Engineer: What is the target?

Analyst: A vertebrate peptidylprolyl isomerase of the FKBP family. The site is a hydrophobic pocket bordered by two loops.

Engineer: The target sequence is: MGVHVETIAPGDGRTFPKRGQTCVVHYTGMLEDGKKFDSSRDRNKPFKFVMGKQEVIRGWEEGVAQMSVGQRAKMTISPDYAYGSTGHPGIIPPNATLIFDVELMKLE

The starting nanobody is: QVQLQESGGGLVQPGGSLRLSCAASGRTISTYAVSWFRQAPGKEREFVATARKGDRPPFYADSVQGRFTVSRDNAKNTVYLQMNSLKPEDTAVYYCAIHRRPDTYVGAFYWGQGTQVTVSS

In silico complex, binder last:
């Protein structure tokens, strides 16, 4: 299944992340039951990562690559594009589908 | 980039002990949560134990609680898994893994190569 991206608010429709660019995002991550496990908004500090460097789970690399600057989207990520059967001990159970509300604020 | 190398596996009799090492190079691992996983033939990889970063206490899978202890030596850039009272069901390839973005739950895991542990009489 992979990652499914549903637009919440549109971006500019033309400026998309390329490999090597730094993506600056705000996000909230939830389990399927709605339990929040992480949020950059709670920290009041945008999260940055470099596209194509495997710093983040595969669903993020493929999902955020489909977003244009300014876009806010709901990303639904199947376990094999997230943490799979291992999960993330203590917070994300095995075989969990993850749901992210992500806003691509800018590229650097 | 970080590279992880497990060692210390081997053949041991039931009731015996082994100490596995997870040595890191390329980055200091004191800022990472380091987890041990294992995979038996024909089974999915399962969680064993986590050495959390800082002074946070480690935690363990129920199947190993009280028998295994995880620790770290930051001077040697190494995490250890002390395995006591070993049972045949502990037979597996043991992997260590780090979470590449330790400040978030969106970071990818990076895995070591694995070390074989065989518990058999």
């Amino acid at each position: 299944m992979g990652v499914h991206v549903e637009t919440i608010a549109p971006g500019d429709g033309r400026t998309f992340p390329k490999r090597g660019q730094t993506c600056v995002v705000h996000y909230t991550g939830m389990l399927e039951d709605g339990k929040k496990f992480d949020s950059s908004r709670d920290r009041n500090k945008p999260f940055k990562f470099v596209m194509g460097k495997q710093e983040v789970i595969r669903g993020w690399e493929e999902g955020v690559a489909q977003m244009s600057v300014g876009q806010r989207a709901k990303m639904t990520i199947s376990p094999d594009y997230a943490y799979g059967s291992t999960g993330h001990p203590g917070i994300i159970p095995p075989n969990a589908t993850l749901i992210f509300d992500v806003e691509l604020m800018k590229l650097e | 980039q970080v590279q992880l190398q497990e060692s210390g596996g081997g053949l041991v009799q039931p009731g015996g002990s082994l100490r596995l090492s997870c040595a890191a190079s390329g980055r200091t691992i004191s800022t990472y949560a380091v987890s041990w996983f294992r995979q038996a033939p024909g089974k999915e990889r399962e969680f064993v134990a986590t050495a959390r970063k800082g002074d946070r206490p480690p935690f363990y899978a129920d199947s190993v609680q009280g028998r295994f202890t995880v620790s770290r030596d930051n001077a040697k850039n190494t995490v250890y898994l002390q395995m006591n009272s070993l049972k045949p069901e502990d037979t597996a390839v043991y992997y260590c893994a780090i979470h590449r973005r330790p400040d978030t739950y969106v970071g990818a895991f990076y895995w070591g190569q694995g070390t074989q542990v065989t518990v058999s009489s």

Analyst: Both chains are numbered sequentially, without an antibody numbering scheme. Every structure and binding effect here is computed, and none is measured. The binder's CDR3 reaches into the pocket, while its framework leans on the target loop around Pro89.

Engineer: Take Tyr105Trp, in CDR3. The tyrosine rests against the target's Phe37, Asp38, His88 and Ile91, and its backbone hydrogen-bonds to Asp38 and Tyr83. Does the mutant hold on as well?

Analyst: Yes, about as well, by prediction. Tryptophan keeps those contacts, so the larger ring seems to fit without adding much. We stay with the starting design.

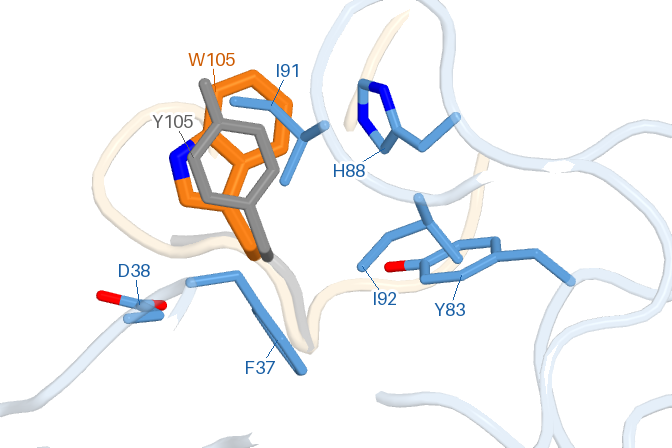
Tyr105Trp near the target's Phe37, Asp38 and His88, with the old side chain gray, the new one orange and target residues blue. Each close-up shows one of several predicted models, with close polar atoms joined by dashes; the text counts only contacts that most of the models share.

Engineer: CDR3's Asp103 only grazes the target's Arg43. Does binding survive Asp103Pro intact?

Analyst: No, predicted binding weakens, and no reliable pose emerges. Proline restricts the backbone and may distort the loop.

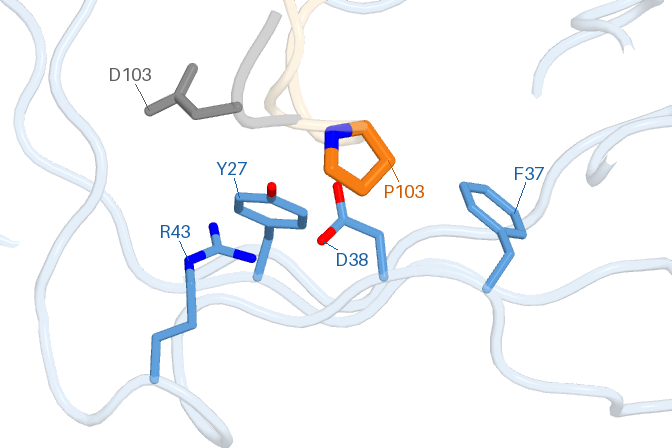
Asp103Pro, overlaid on the earlier pose, near the target's Asp38 and Arg43.

Engineer: Consider Ala33Pro/His99Tyr/Thr104Glu. CDR1's Ala33 has no steady contact. In CDR3, His99 hydrogen-bonds to the target's Tyr83 and touches His88, and Thr104 touches the target's Phe47. Can this out-bind the current lead?

Analyst: No, it is predicted to fall short. Its placement is uncertain, and no single mutation can be blamed.

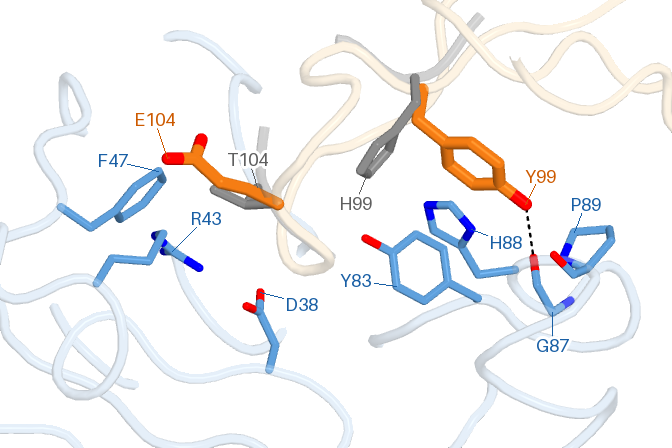
His99Tyr and Thr104Glu with the target's Phe47, Tyr83 and His88.

Engineer: Quick check on Tyr105Ile, replacing the ring beside the target's Phe37 and Ile91: gain, loss or wash?

Analyst: A predicted loss, without a dependable pose. Isoleucine branches right next to the backbone, which might disturb the hydrogen bonds made there.

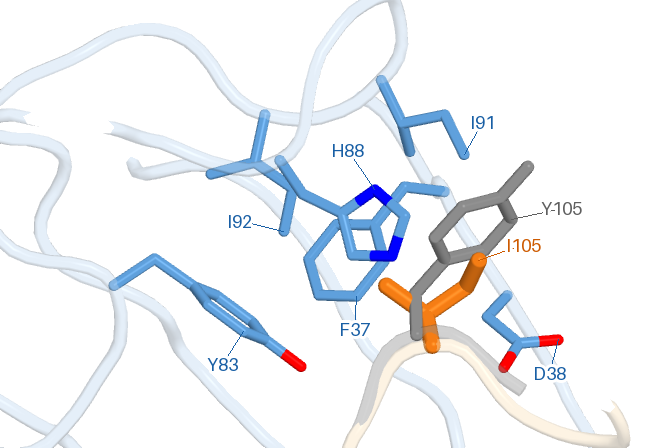
Tyr105Ile among the target's Phe37, Asp38, Tyr83 and Ile91.

Engineer: CDR3's Ala108 pairs backbones with the target's Glu55 and touches Val56. Does Ala108Tyr hold on as well?

Analyst: No, it is expected to hold less well, and its position is unresolved. So close an approach probably leaves little room for a ring.

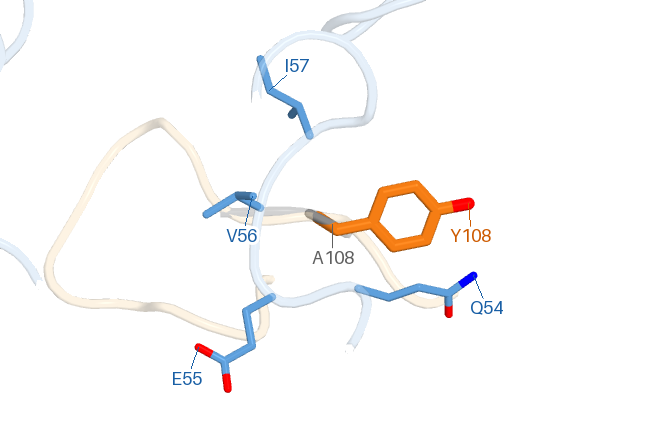
Ala108Tyr beside the target's Glu55 and Val56.

Engineer: Does binding survive Tyr105Arg, which puts a charge where the ring meets the target's Asp38 and His88?

Analyst: Yes, essentially intact in the model. Arginine loses His88 but keeps the other contacts, including both backbone hydrogen bonds. A ring appears optional. The lead is unchanged.

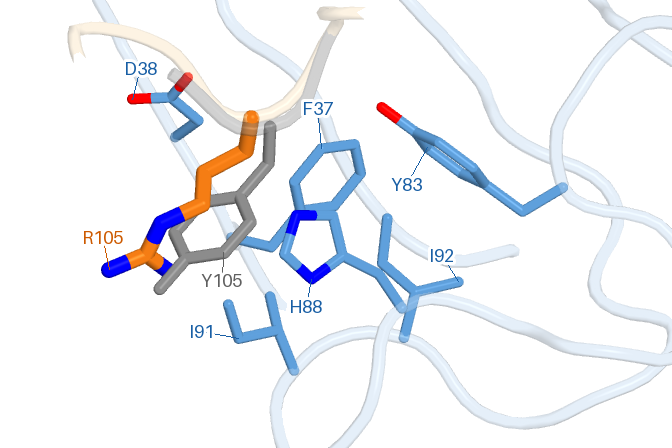
Tyr105Arg near the target's Phe37, Asp38 and His88.

Engineer: CDR3's Phe109 lies against the target's Tyr83 and His88. Can Phe109Tyr out-bind the current lead?

Analyst: Yes, by a large predicted margin, and it becomes the lead. The ring stays on Tyr83 and gains a hydrogen bond to the target's Gly87 backbone. That new anchor probably outweighs losing its His88 contact and the bond from the binder's His99 to Tyr83.

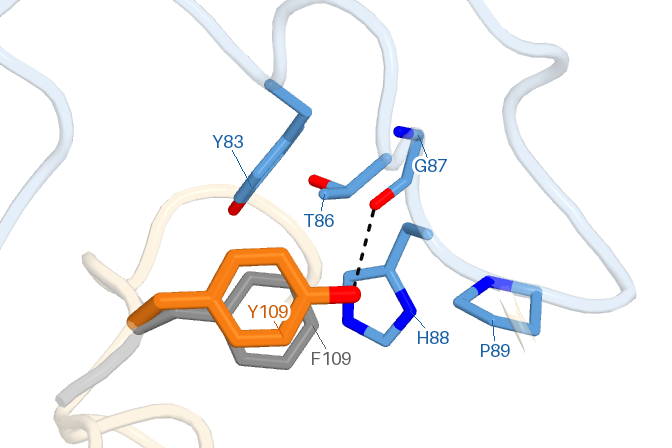
Phe109Tyr with the target's Tyr83, Gly87 and His88.

Engineer: CDR3's Arg101 touches the target's Phe47, forms a salt bridge with Glu55 and hydrogen-bonds to the Lys48 backbone. Arg101Leu: gain, loss or wash?

Analyst: A large predicted loss. Leucine still touches Phe47 and Glu55 but makes neither polar link, suggesting that arginine's charged tip is what matters.

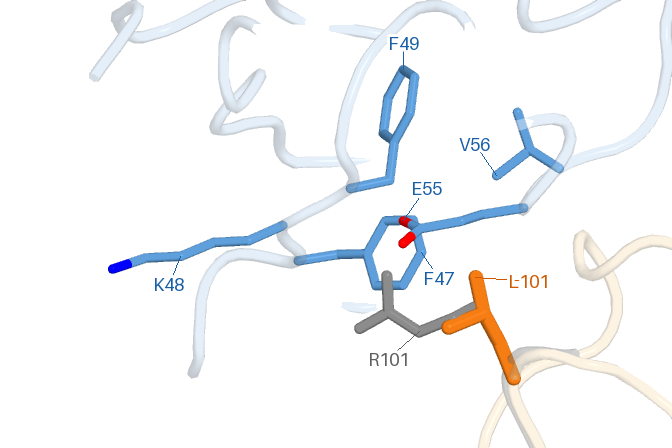
Arg101Leu near the target's Phe47, Lys48 and Glu55.

Engineer: Next is His99Tyr/Thr104Glu/Tyr109Phe. His99 now hydrogen-bonds to the target's His88, Thr104 touches its Phe47, and Tyr109 bonds to its Gly87. Does the mutant hold on as well?

Analyst: No, far less well by prediction, with no trustworthy pose. It removes the helpful hydroxyl and repeats two mutations from an earlier losing set, but their shares can't be separated.

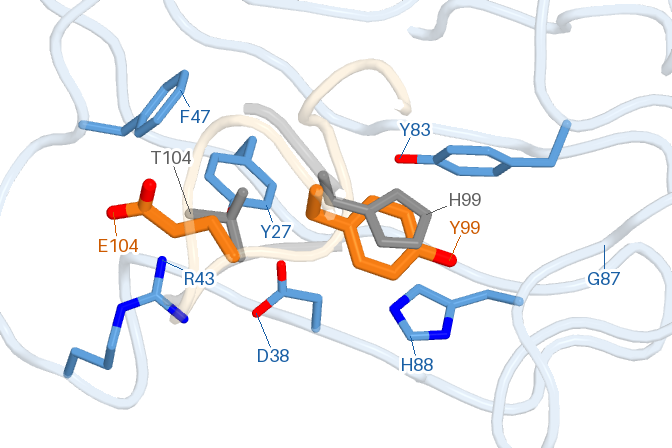
His99Tyr and Thr104Glu near the target's Phe47, Tyr83 and His88.

Engineer: His99Phe/Arg101Asp/Tyr105Arg changes residues contacting the target's His88, Glu55 and Phe37, respectively. Does binding survive intact?

Analyst: No, computed binding weakens sharply, and the pose is uncertain. Arg105 was tolerated alone, so suspicion falls on the others. Aspartate could repel the target's Glu55, and phenylalanine cannot make histidine's hydrogen bond.

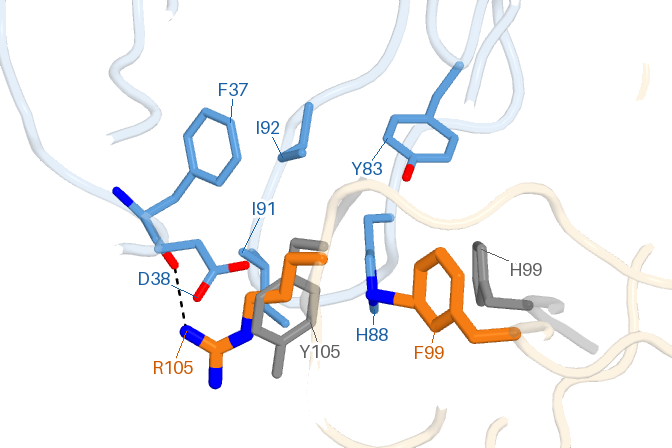
Tyr105Arg and His99Phe with the target's Phe37, Tyr83 and His88.

Engineer: CDR3's Arg100 hydrogen-bonds to the target's Gln54 backbone and touches Glu55. Can Arg100Tyr out-bind the current lead?

Analyst: No, it falls far short in the prediction. Tyrosine keeps only the Glu55 contact. The binder's Tyr110 picks up a bond to Gln54 and its His99 switches from His88 to Tyr83, apparently without compensating. A flexible, positive donor likely suits this loop better.

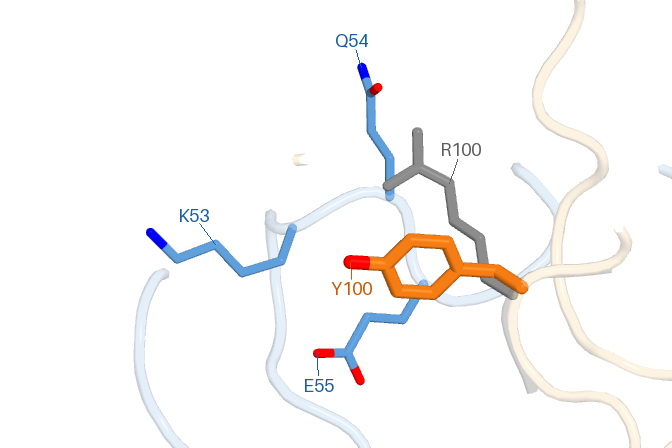
Arg100Tyr beside the target's Lys53, Gln54 and Glu55.

Engineer: Ser35, at the end of CDR1, just brushes the target's Pro89. Ser35Asn: gain, loss or wash?

Analyst: A predicted gain, so it joins the lead. Asparagine also just brushes Pro89, and the contacts don't explain the improvement.

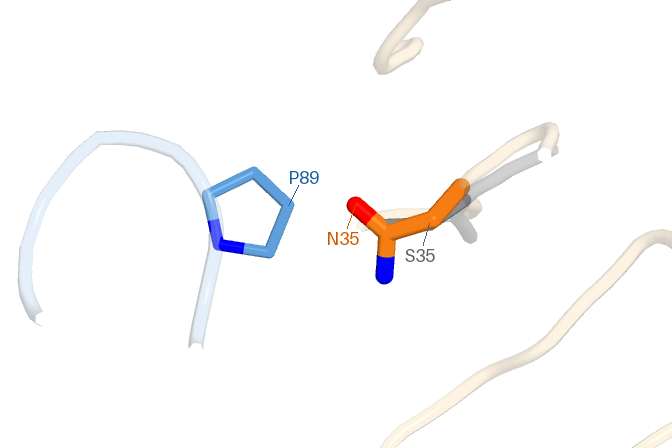
Ser35Asn near the target's Pro89.

Engineer: How about Asn35Trp/Phe59Asn/His99Gln? Asn35 skims the target's Pro89, CDR2's Phe59 rests on it, and His99 touches Tyr83 and bonds to His88. Does this hold on as well?

Analyst: No, it is modelled to hold less well. Trp35 reaches His88 and Pro89, Asn59 has no steady contact, and Gln99 keeps the His88 bond but leaves Tyr83. The added packing doesn't carry the set, though the culprit is unclear.

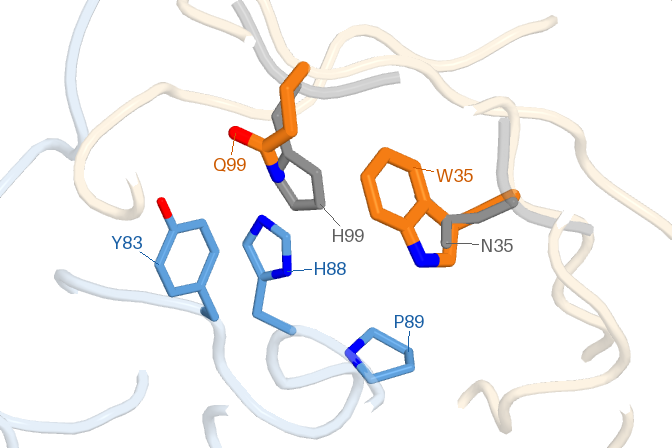
His99Gln and Asn35Trp with the target's Tyr83, His88 and Pro89.

Engineer: Now Val106Phe/Gly107Phe/Tyr109Phe, all in CDR3. Val106 sits among the target's Tyr27, Phe47, Trp60 and Phe100 and pairs backbones with Ile57. Gly107 bonds to the target's Tyr83, and Tyr109 to its Gly87. Does binding survive intact?

Analyst: No, predicted binding drops steeply, with no credible pose. Two new rings may overfill the pocket, though the hydroxyl at 109 is lost too.

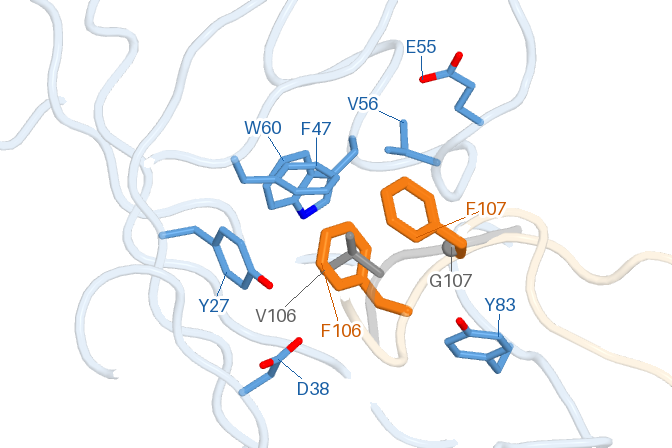
Val106Phe and Gly107Phe among the target's Tyr27, Phe47, Trp60 and Tyr83.

Engineer: Phe59His/Tyr105Asn/Val106Ile alters the residues on the target's Pro89, beside its Phe37 and in its pocket, respectively. Can it out-bind the current lead?

Analyst: No, the prediction is a tie, and the lead stays. His59 loses steady contact. Asn105 keeps its backbone bonds and adds a bond to the target's Phe37 backbone. Ile106 retains the pocket contacts and reaches Val56. Slightly more bulk seems to fit, though gains and losses could be cancelling.

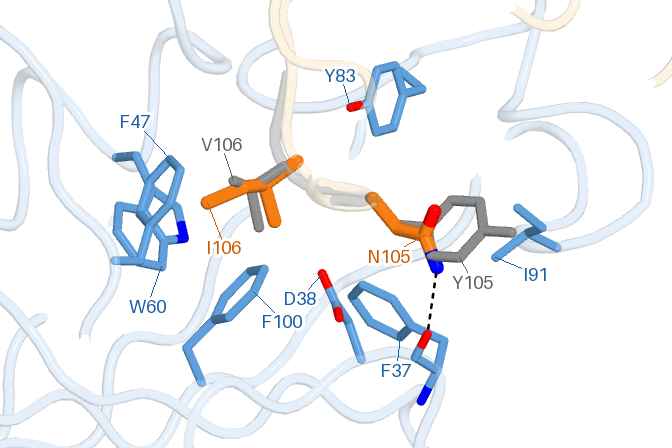
Val106Ile and Tyr105Asn near the target's Phe37, Phe47 and Trp60.

Engineer: Take Phe59Leu/His99Asp/Tyr109Phe. Phe59 rests on the target's Pro89, His99 touches Tyr83 and bonds to His88, and Tyr109 touches Tyr83 and Thr86 and bonds to Gly87. Gain, loss or wash?

Analyst: A predicted gain, and all three enter the lead. Leu59 grazes Pro89 and Gly90, Asp99 bonds to His88, and Phe109 packs against Tyr83 and His88. The binder's framework Arg45 also gains a backbone bond to the target's Ser85. Aspartate may be a better partner for His88, offsetting the lost Gly87 bond, but no mutant isolates that.

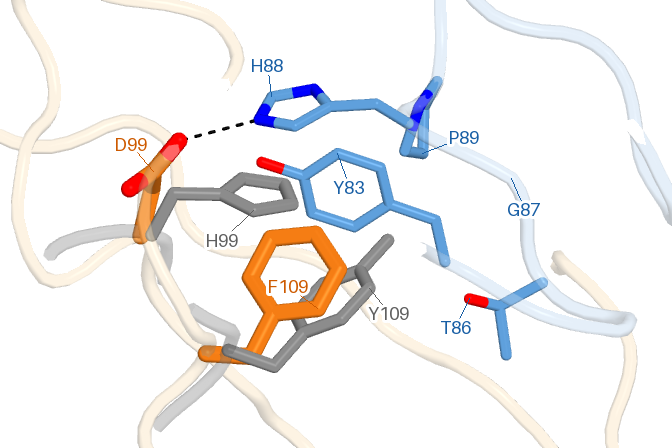
Tyr109Phe and His99Asp with the target's Tyr83, Gly87 and His88.

Engineer: Tyr105Ser removes the ring touching the target's Phe37, Asp38, His88 and Ile91. Does it hold on as well?

Analyst: Yes, about as well, as computed. Serine loses His88 and Ile91 but keeps both backbone bonds, suggesting these matter more than side-chain size. The lead keeps tyrosine.

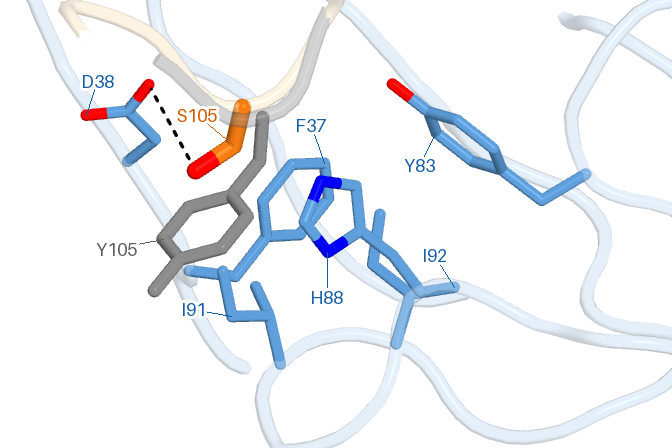
Tyr105Ser near the target's Phe37, Asp38 and Tyr83.

Engineer: CDR2's Thr50 hardly reaches the target's Pro89. Does binding survive Thr50Tyr intact?

Analyst: No, it is predicted to weaken greatly. Both Tyr50 and the binder's Asn35 now pack against Pro89, so the contacts don't explain the drop. Crowding within the binder is one possibility.

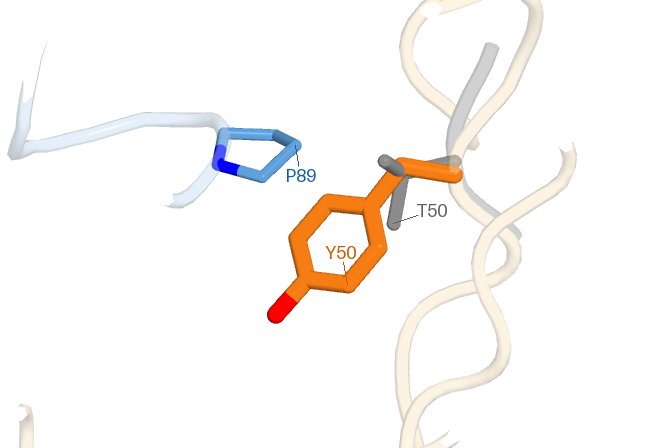
Thr50Tyr beside the target's Pro89.

Engineer: CDR2's Leu59 lightly touches the target's Pro89 and Gly90. Can Leu59Met out-bind the current lead?

Analyst: No, they tie in the prediction. Methionine packs more fully against both, apparently to little benefit, so leucine stays.

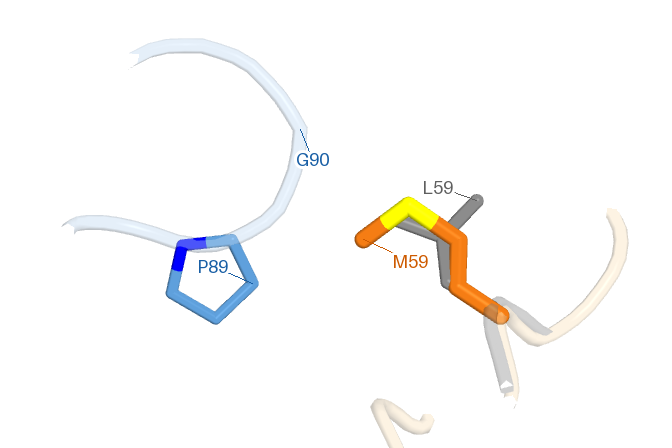
Leu59Met near the target's Pro89 and Gly90.

Engineer: Which design comes out best overall?

Analyst: The one carrying Ser35Asn/Phe59Leu/His99Asp, with position 109 back to phenylalanine. It is predicted to bind far better than the start, with a confidently modelled interface.

Its sequence is: QVQLQESGGGLVQPGGSLRLSCAASGRTISTYAVNWFRQAPGKEREFVATARKGDRPPLYADSVQGRFTVSRDNAKNTVYLQMNSLKPEDTAVYYCAIDRRPDTYVGAFYWGQGTQVTVSS

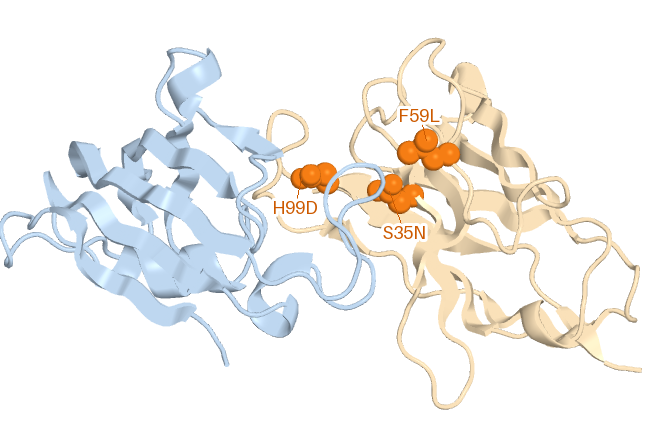
The final complex, with the target pale blue, the binder pale orange and side chains that differ from the start as orange spheres.

Engineer: So what does this target want from a binder?

Analyst: The predictions favor a CDR3 that places a compact hydrophobic residue at 106 in the pocket, with small neighbors at 107 and 108 and backbone bonds to the target's Asp38, Glu55, Ile57 and Tyr83. They favor arginines at binder positions 100 and 101, for the target's backbone around Gln54 and the salt bridge to Glu55.

Against the target's Tyr83 and His88, the favored binder pairings are His99 with Tyr109, or Asp99 with Phe109 alongside Leu59. Asparagine is preferred at binder position 35 for unclear reasons, while 105 accepts large, small or charged side chains. The binder's framework Phe37 and Phe47 rest on the target's Pro89, though neither was varied.

In the binder, the predictions argue against replacing either arginine, and against proline at 103, isoleucine at 105 and tyrosine at 50 or 108. Rings at 99, 106 and 107 are suspect too, but appeared only in combinations. Extra packing on the target's Pro89 brings no predicted gain by itself.